Side-chain swaps in a minibinder against the glycine cleavage system H protein

A phenylalanine on a strand of the glycine cleavage system H protein marked the centre of the site studied here, with valines beside it and many acidic side chains around it. The binder was a three-helix protein of 65 residues. All structures and changes in binding described below came from computational prediction, and none was measured.

Target sequence: MNLPKDLFYTKEHEWVKKEDGNVRIGITDFAQDELGDIVFVEMPEVGDEIGADEPFGSVESVKTVSELYAPLSGKVLEVNEELEDSPEFVNESPYDKAWMVVVEPSNPSDVDQLLSAEQYEEAVKKD

Starting binder: SREFIREMLRTDDPDAVRDLIRRYLEREGEGSERARRKAERYIRMYKHAKERIKEIQRREAAAAQ

Here is the predicted structure of the unmutated complex.
């Protein structure tokens, strides 16, 4: 399973990267493989507030729509607008080109409560 | 929501899809100007999605031969 060790993870298949007090968020390689070809990505706007465990966006494949759940509470600082015209980046480059949002956490330590790569892999295997 | 995205992508009439997108964005509490800007982005994304779905379907049909 392709899981960068320097990332944190959620049970909802989001990855989270720490960046100078902020966090970058996307979906895992496992998630994109399960969803299939992505055709539409719905994201918030810069300045939006998101709440932990609440939907903040969605991804649509030819098979299904999956909601994106906020790994932590915070304010959206950046949105990857390339995914509007190139949703296939989610399939091709989930950890690099297909980052979705950058968020300023309400509480910077919240990221440390998320899953490690090993914990995420174990959670996925039990499903 | 999942129901909205499915309905949007199944809709072929351009005027109907524009109305659907605007109603969806109004339900989310968007201001009139913010909702309008977002609607135009969603229409562009919808068009790209429809083309991509056709390409995927052609690829899958060819593979089934």
């Amino acid at each position: 399973m392709n899981l960068p060790k320097d990332l944190f993870y959620t049970k909802e298949h989001e990855w989270v990267k720490k960046e100078d007090g902020n966090v970058r968020i996307g979906i895992t390689d496992f998630a994109q493989d399960e969803l299939g070809d992505i055709v539409f990505v719905e994201m918030p706007e810069v300045g939006d507030e998101i709440g932990a465990d609440e939907p903040f966006g969605s991804v649509e494949s030819v098979k299904t729509v999956s909601e994106l759940y906020a790994p932590l509470s915070g304010k959206v600082l950046e949105v990857n607008e390339e995914l509007e015209d190139s949703p296939e980046f989610v399939n091709e480059s989930p950890y690099d080109k297909a980052w979705m949002v950058v968020v300023e956490p309400s509480n910077p330590s919240d990221v440390d409560q998320l899953l490690s790569a090993e914990q995420y892999e174990e959670a996925v295997k039990k499903d | 929501s999942r129901e909205f995205i499915r309905e949007m992508l199944r809709t072929d009439d351009p005027d109907a899809v524009r109305d659907l997108i605007r109603r969806y964005l109004e339900r989310e509490g968007e201001g009139s100007e913010r909702a309008r800007r977002k609607a135009e982005r969603y229409i562009r994304m919808y068009k790209h999605a429809k083309e991509r779905i056709k390409e995927i379907q052609r690829r899958e049909a060819a593979a089934a031969q």

In the starting model, the binder's Ile5 and Met8 from helix 1 and Tyr42 and Met45 from helix 3 gathered around that phenylalanine, Phe40. Helix 3 continued across the target's Val39 and paired its arginines with nearby carboxylates. Each trial altered the best design so far, here called the parent sequence.

Trial 1 combined R41G and H48Y in helix 3. Arg41 had formed salt bridges with the target's Glu45 and Glu84, and His48 had hydrogen-bonded to its Asp85. In the presence of these swaps, predicted binding appeared greatly diminished, and the binder could not be placed reliably. Glycine removes the charge and tends to destabilize a helix, although the bulkier tyrosine may also have contributed.

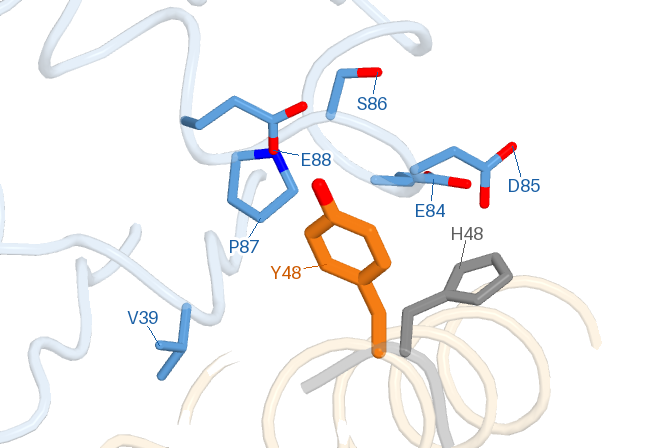
H48Y laid onto the parent's pose near target Val39 and Glu84 through Glu88, with the old side chain gray, the new one orange and target residues blue. Throughout, dashed lines are the polar contacts of just the one model drawn; the discussion ignores those that don't recur across predictions.

Trial 2 made R2S and M8L in helix 1, where Arg2 had rested on the target's Val65 and Met8 on its Phe40. Computed binding showed no clear shift in either direction. Ser2 kept the Val65 contact and added hydrogen bonds to target Glu67, while Leu8 still covered Phe40. Exposed hydrogen bonds compete with water, which may explain the lack of benefit. Neither swap was retained.

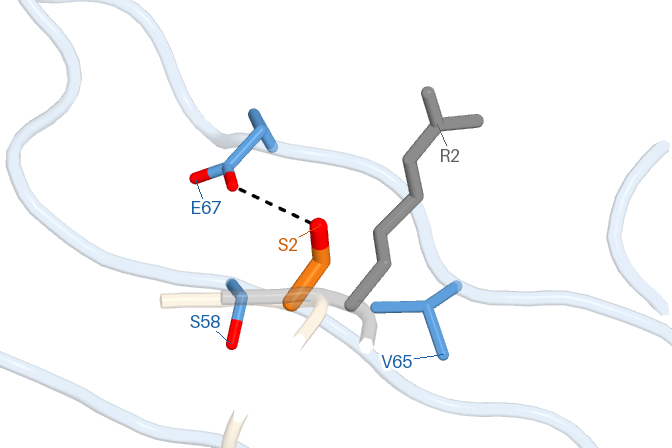
R2S beside target Ser58, Val65 and Glu67.

Trial 3 paired S1V with I5L. Ser1 had only grazed the target's Glu42, whereas Ile5 had lain against its Phe40, Glu60 and Val65. The pair seemed to diminish modelled affinity. Leu5 reached Phe40 alone, suggesting that isoleucine's branching suited this surface better, though that swap was not tested separately.

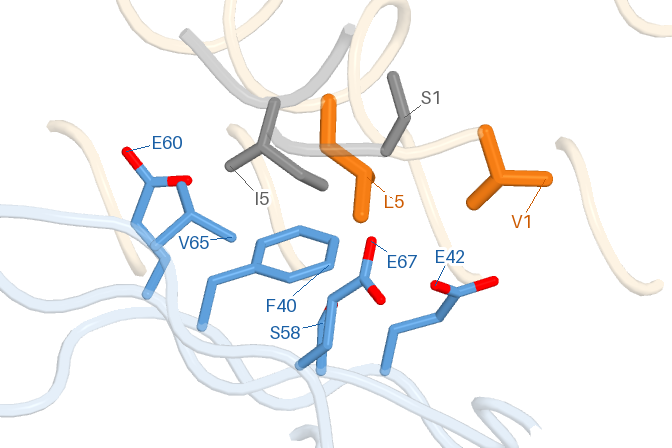
I5L and S1V with target Phe40, Glu42, Glu60 and Val65.

Trial 4 introduced R34V and Y42Q. Arg34 had paired with the target's Glu45 and Asp48, and Tyr42 had leaned on its Phe40 while hydrogen-bonding to its Glu42. Introducing them was predicted to lower binding sharply, and no dependable arrangement of the complex emerged. Valine cannot form salt bridges and glutamine has no ring to set against phenylalanine, so either loss could have been responsible.

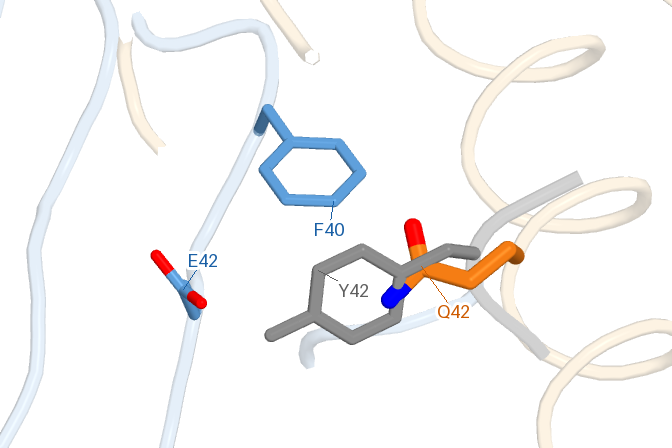
Y42Q next to target Phe40 and Glu42.

Trial 5 tested K38L and R41K. Lys38 had scarcely reached the target's Glu45, while Arg41 had bridged Glu45 and Glu84. Under these swaps, expected affinity hardly moved, and the parent sequence stayed. Lys41 kept the salt bridge to Glu84, while Glu45 met Leu38 and paired with the binder's Arg37. Neighbouring positive charges could apparently share this acidic patch.

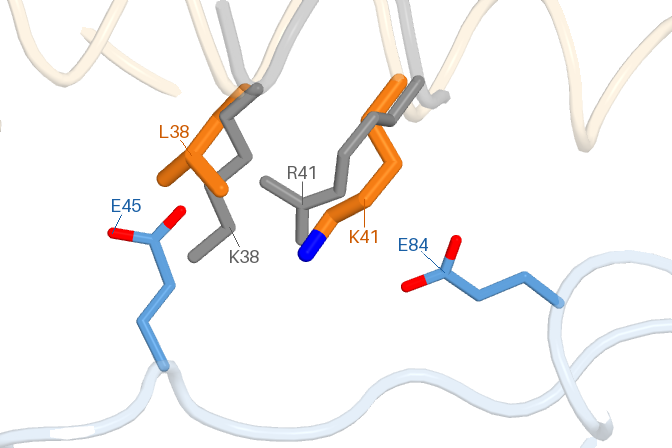
R41K and K38L facing target Glu45 and Glu84.

Trial 6 made H48R and A49I, replacing residues that had contacted the target's Asp85 and Val39, respectively. With both present, modelled binding appeared diminished, and the binder's position became uncertain. Isoleucine may have crowded a close approach that alanine allowed, or arginine may have fitted poorly despite its complementary charge.

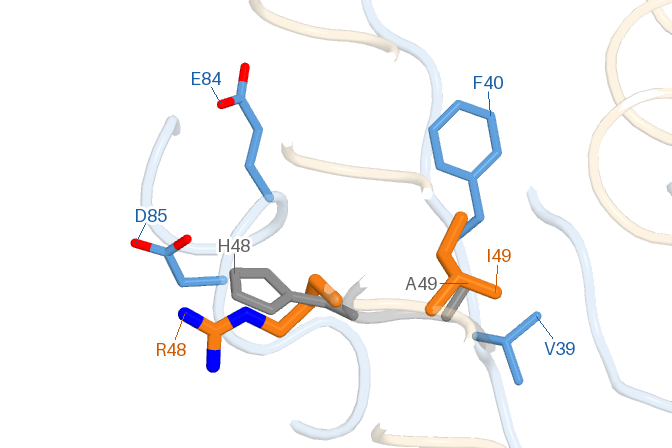
H48R and A49I near target Val39, Phe40, Glu84 and Asp85.

Trial 7 combined R2F and R44Q. Arg2 had touched the target's Val65, and Arg44 had formed salt bridges with its Glu84 and Asp85. The direction of predicted binding was downward. Phe2 spread over target Ser58, Val65 and Glu67, but Gln44 found no lasting partner, and the binder's Tyr42 came away from Phe40. Those losses plausibly outweighed the broader packing of helix 1.

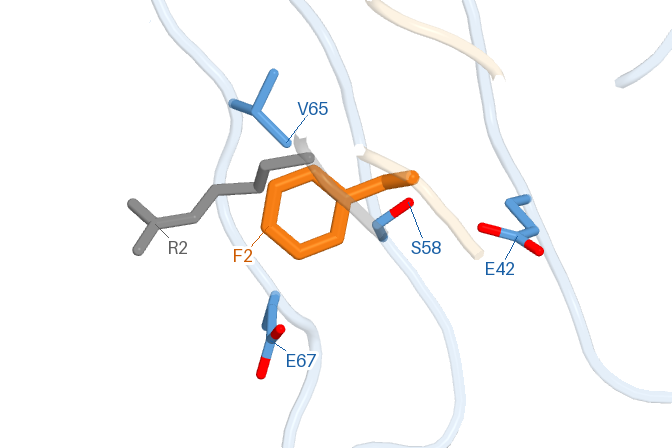
R2F near target Glu42, Ser58, Val65 and Glu67, with the old binder laid onto the new pose.

Trial 8 brought together L9S and Y42A. Leu9 had lain against the target's Glu60, and Tyr42 against its Phe40 and Glu42. These swaps seemed to diminish computed affinity severely, leaving no trustworthy pose. Both removed nonpolar bulk. Taken with trial 4, the result suggested that Tyr42 was an anchor, although it had been changed alongside another residue each time.

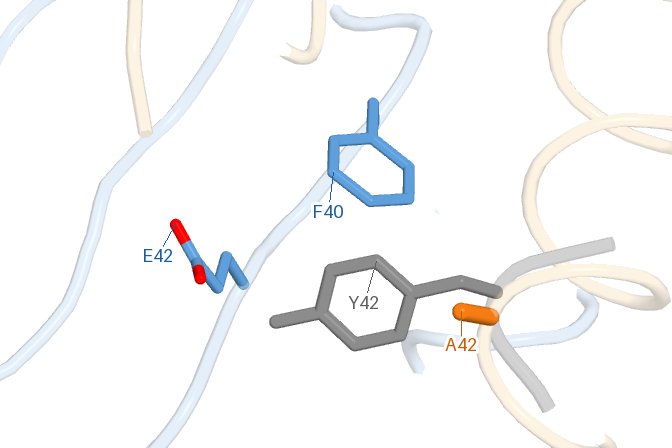
Y42A beside target Phe40 and Glu42.

Trial 9 altered the amino terminus with S1K and R2T, where Ser1 had brushed the target's Glu42 and Arg2 had met its Val65. Introducing the pair was expected to lower binding. Yet Lys1 formed a salt bridge with Glu42, Thr2 touched target Val65 and Glu67, and binder Arg37 paired with target Glu45. The contacts did not explain the decline.

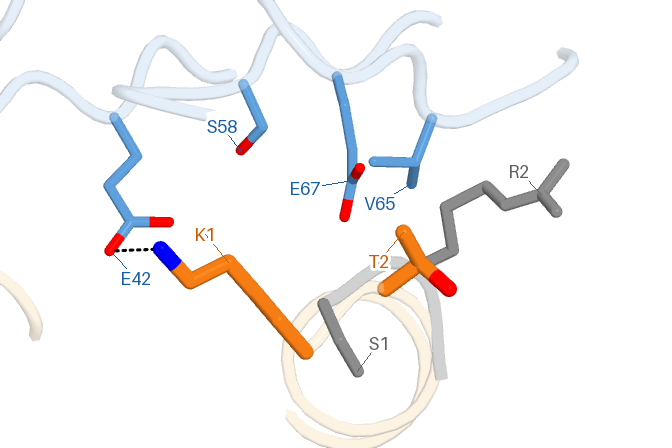
R2T and S1K with target Glu42, Ser58, Val65 and Glu67.

Trial 10 made R2M and M45Q. Arg2 had rested on the target's Val65, and Met45 on its Phe40 and Glu84. Under these swaps, predicted affinity moved upward, and the variant became the parent sequence. Met2 lay along target Val65, Ser66 and Glu67. Gln45 preserved the old packing and added a hydrogen bond to the backbone of target Val41. Nearby, binder Arg37 paired with target Glu45, and binder Arg41 reached the backbone of target Met43. Glutamine, similar to methionine in length, may have satisfied an exposed polar group on the strand, but the credit could not be divided between the swaps.

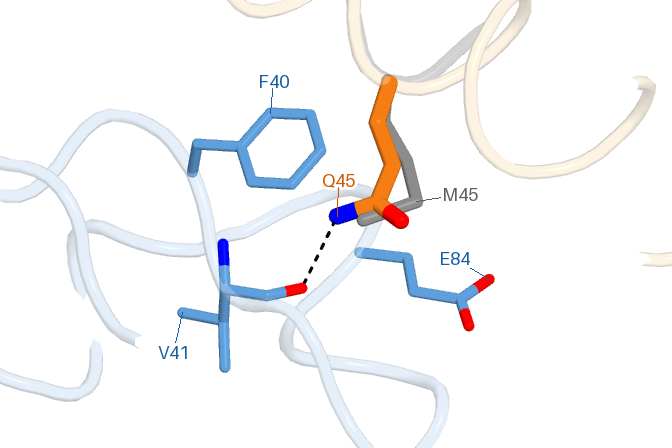
M45Q among target Phe40, Val41 and Glu84.

Trial 11 tested R34H and R44N. Arg34 had bridged the target's Glu45 and Asp48, and Arg44 its Glu84 and Asp85. In their presence, computed binding appeared diminished. His34 only skimmed Glu45, Asn44 offered just a hydrogen bond to Asp85, and the contacts recently gained by Arg37 and Arg41 disappeared. Shorter, largely neutral side chains probably served these carboxylates less well.

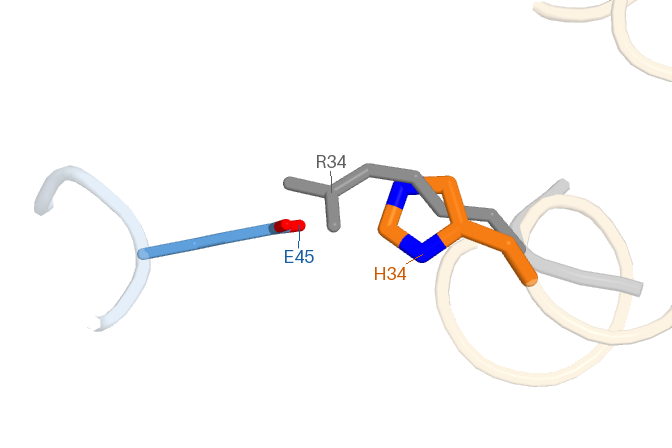
R34H near target Glu45, with the old binder laid onto the new pose.

Trial 12 paired M8L with R34K. Met8 had covered the target's Phe40, while Arg34 had engaged its Glu45 and Asp48. Here the direction of modelled binding was downward. Leu8 kept its packing, but Lys34 formed a salt bridge only with Asp48, and new contacts from the binder's Lys38 and Arg41 did not compensate. Because M8L had been tolerated in trial 2, the likelier cause was the loss of arginine's broad guanidinium group, which can span neighbouring carboxylates.

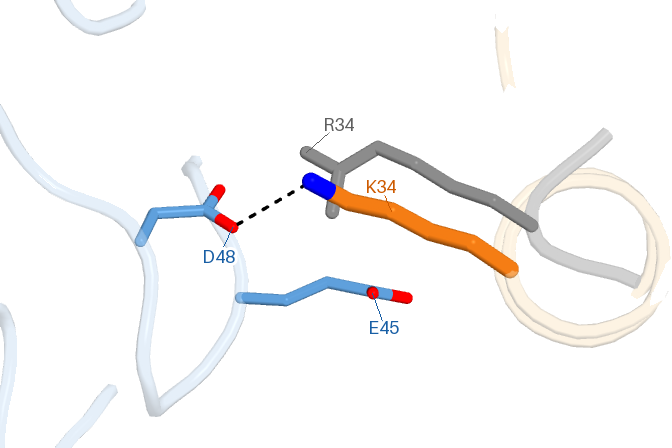
R34K with target Glu45 and Asp48.

Trial 13 introduced E3R and H48V. Glu3 had made no persistent contact, while His48 in this parent had sat on the target's Asp85 and Pro87 and hydrogen-bonded to the Asp85 backbone. The swaps seemed to enhance predicted affinity greatly, and both were carried forward. Val48 kept the packing without the hydrogen bond, and Arg3 found no steady partner. Binder Arg41 exchanged its salt bridge with target Glu45 for a hydrogen bond to the Pro44 backbone, and binder Leu9 left target Glu60. A compact nonpolar side chain may have suited the proline, consistent with the poorer tyrosine and arginine variants. However, E3R also made the binder more positive toward an acidic target and could have helped from a distance.

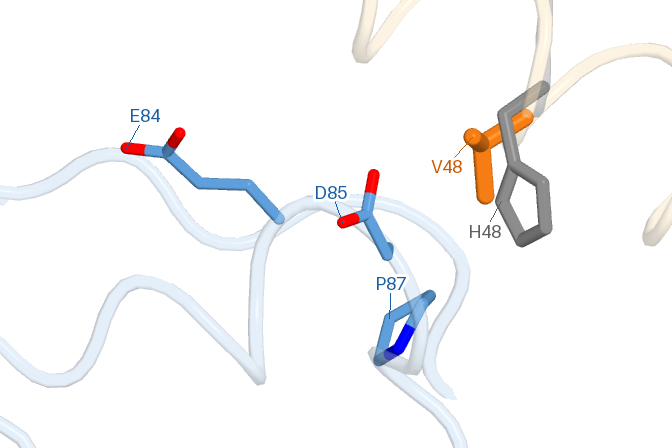
H48V beside target Glu84, Asp85 and Pro87.

Trial 14 combined E7Q and Y46W. Glu7 had lacked a regular target partner, and Tyr46 had only grazed the target's Phe40. Introducing these swaps was predicted to lower binding. Both new residues remained peripheral, but binder Met8 lost target Phe40, Met2 lost Ser66 and Arg41 lost Pro44, while Leu9 regained Glu60. The effect was probably indirect, through a shift in how the helices sat.

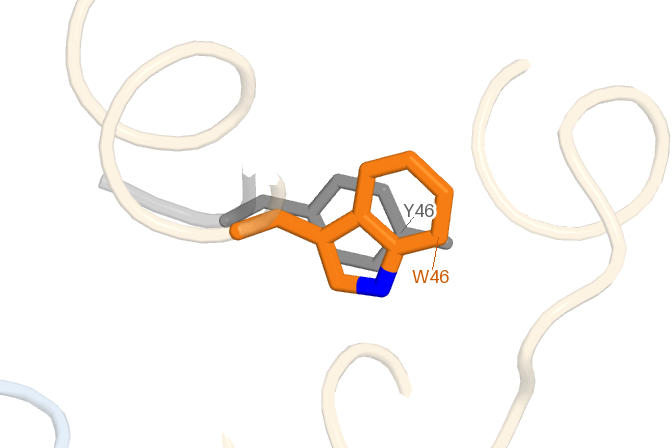
Y46W, with no target residue near enough to be drawn.

Trial 15 made L20I in helix 2 and A62L in helix 3, at positions without sustained target contact. Under this pair, expected affinity moved downward. Neither new residue engaged the target. Although binder Met2 and Leu9 gained contacts, Ile5 parted from target Glu60, Met8 from Phe40 and Arg41 from the Met43 backbone. Altered packing within the bundle may have spread to the interface.

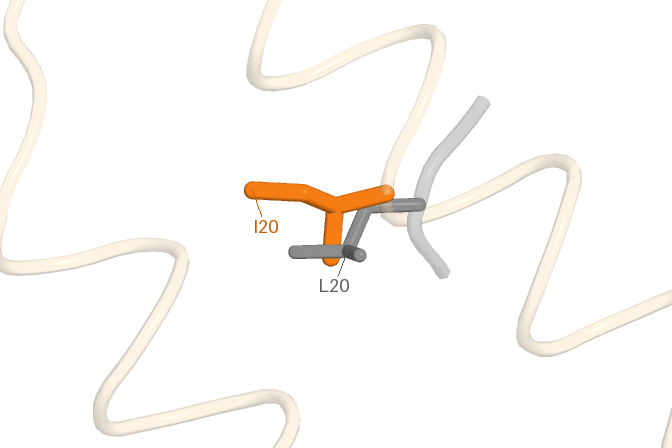
L20I, with no target residue within drawing distance.

Trial 16 tested R41K and Y46W. Arg41 had bonded to the backbone of the target's Met43 and Pro44 and paired with its Glu84, while Tyr46 had lain at the edge of Phe40. In the presence of both, modelled binding appeared essentially unaffected, and the parent sequence was kept. Lys41 paired with target Glu45 and rested on Glu84, binder Lys38 also met Glu45, and Trp46 stayed marginal. Lysine again seemed an adequate substitute, and the result cautioned against blaming tryptophan alone for trial 14.

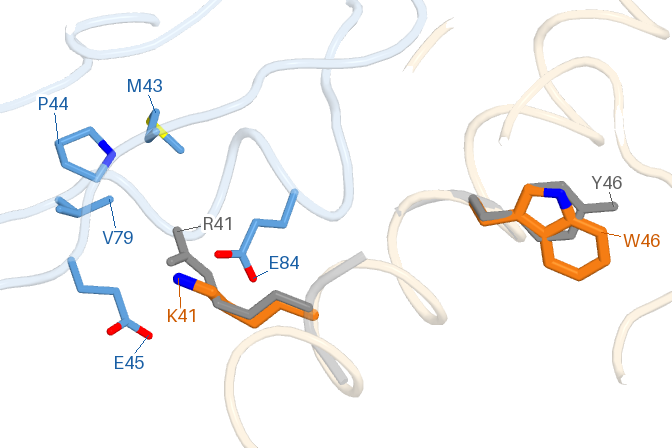
R41K and Y46W with target Met43, Pro44, Glu45, Val79 and Glu84.

The best design was therefore that of trial 13, carrying R2M, E3R, M45Q and H48V. Its predicted binding was far better than that of the starting binder, and its interface was modelled with confidence.

Final binder: SMRFIREMLRTDDPDAVRDLIRRYLEREGEGSERARRKAERYIRQYKVAKERIKEIQRREAAAAQ

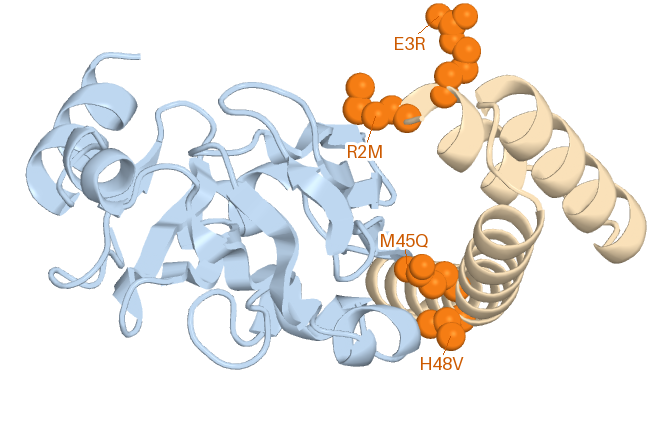
The whole final complex, with the target pale blue, the binder pale orange and side chains that differ from the start as orange spheres.

Overall, the predictions favored a nonpolar cover for the target's Phe40, supplied by the binder's Ile5, Met8, Leu9 and Tyr42, with Gln45 adding a hydrogen bond to the adjacent backbone. Around this centre they favored a design with methionine at position 2 along target Val65 to Glu67, a compact valine at 48 against target Pro87, and Ala49 and Ile53 over target Val39. The acidic rim was best met by positive charge, namely arginine at binder positions 34 and 44 and either arginine or lysine at 41. Binder Arg52 and Arg59 also paired with target Asp37 but were never varied.

The predictions disfavored variants that lost the ring at position 42, neutralized the charges at 34, 41 or 44, or added bulk at 48 and 49. Extra contacts at the amino terminus gave no assurance of improvement, and swaps away from the interface were not always harmless. Since every trial changed two residues, each preference at a single position remained an inference.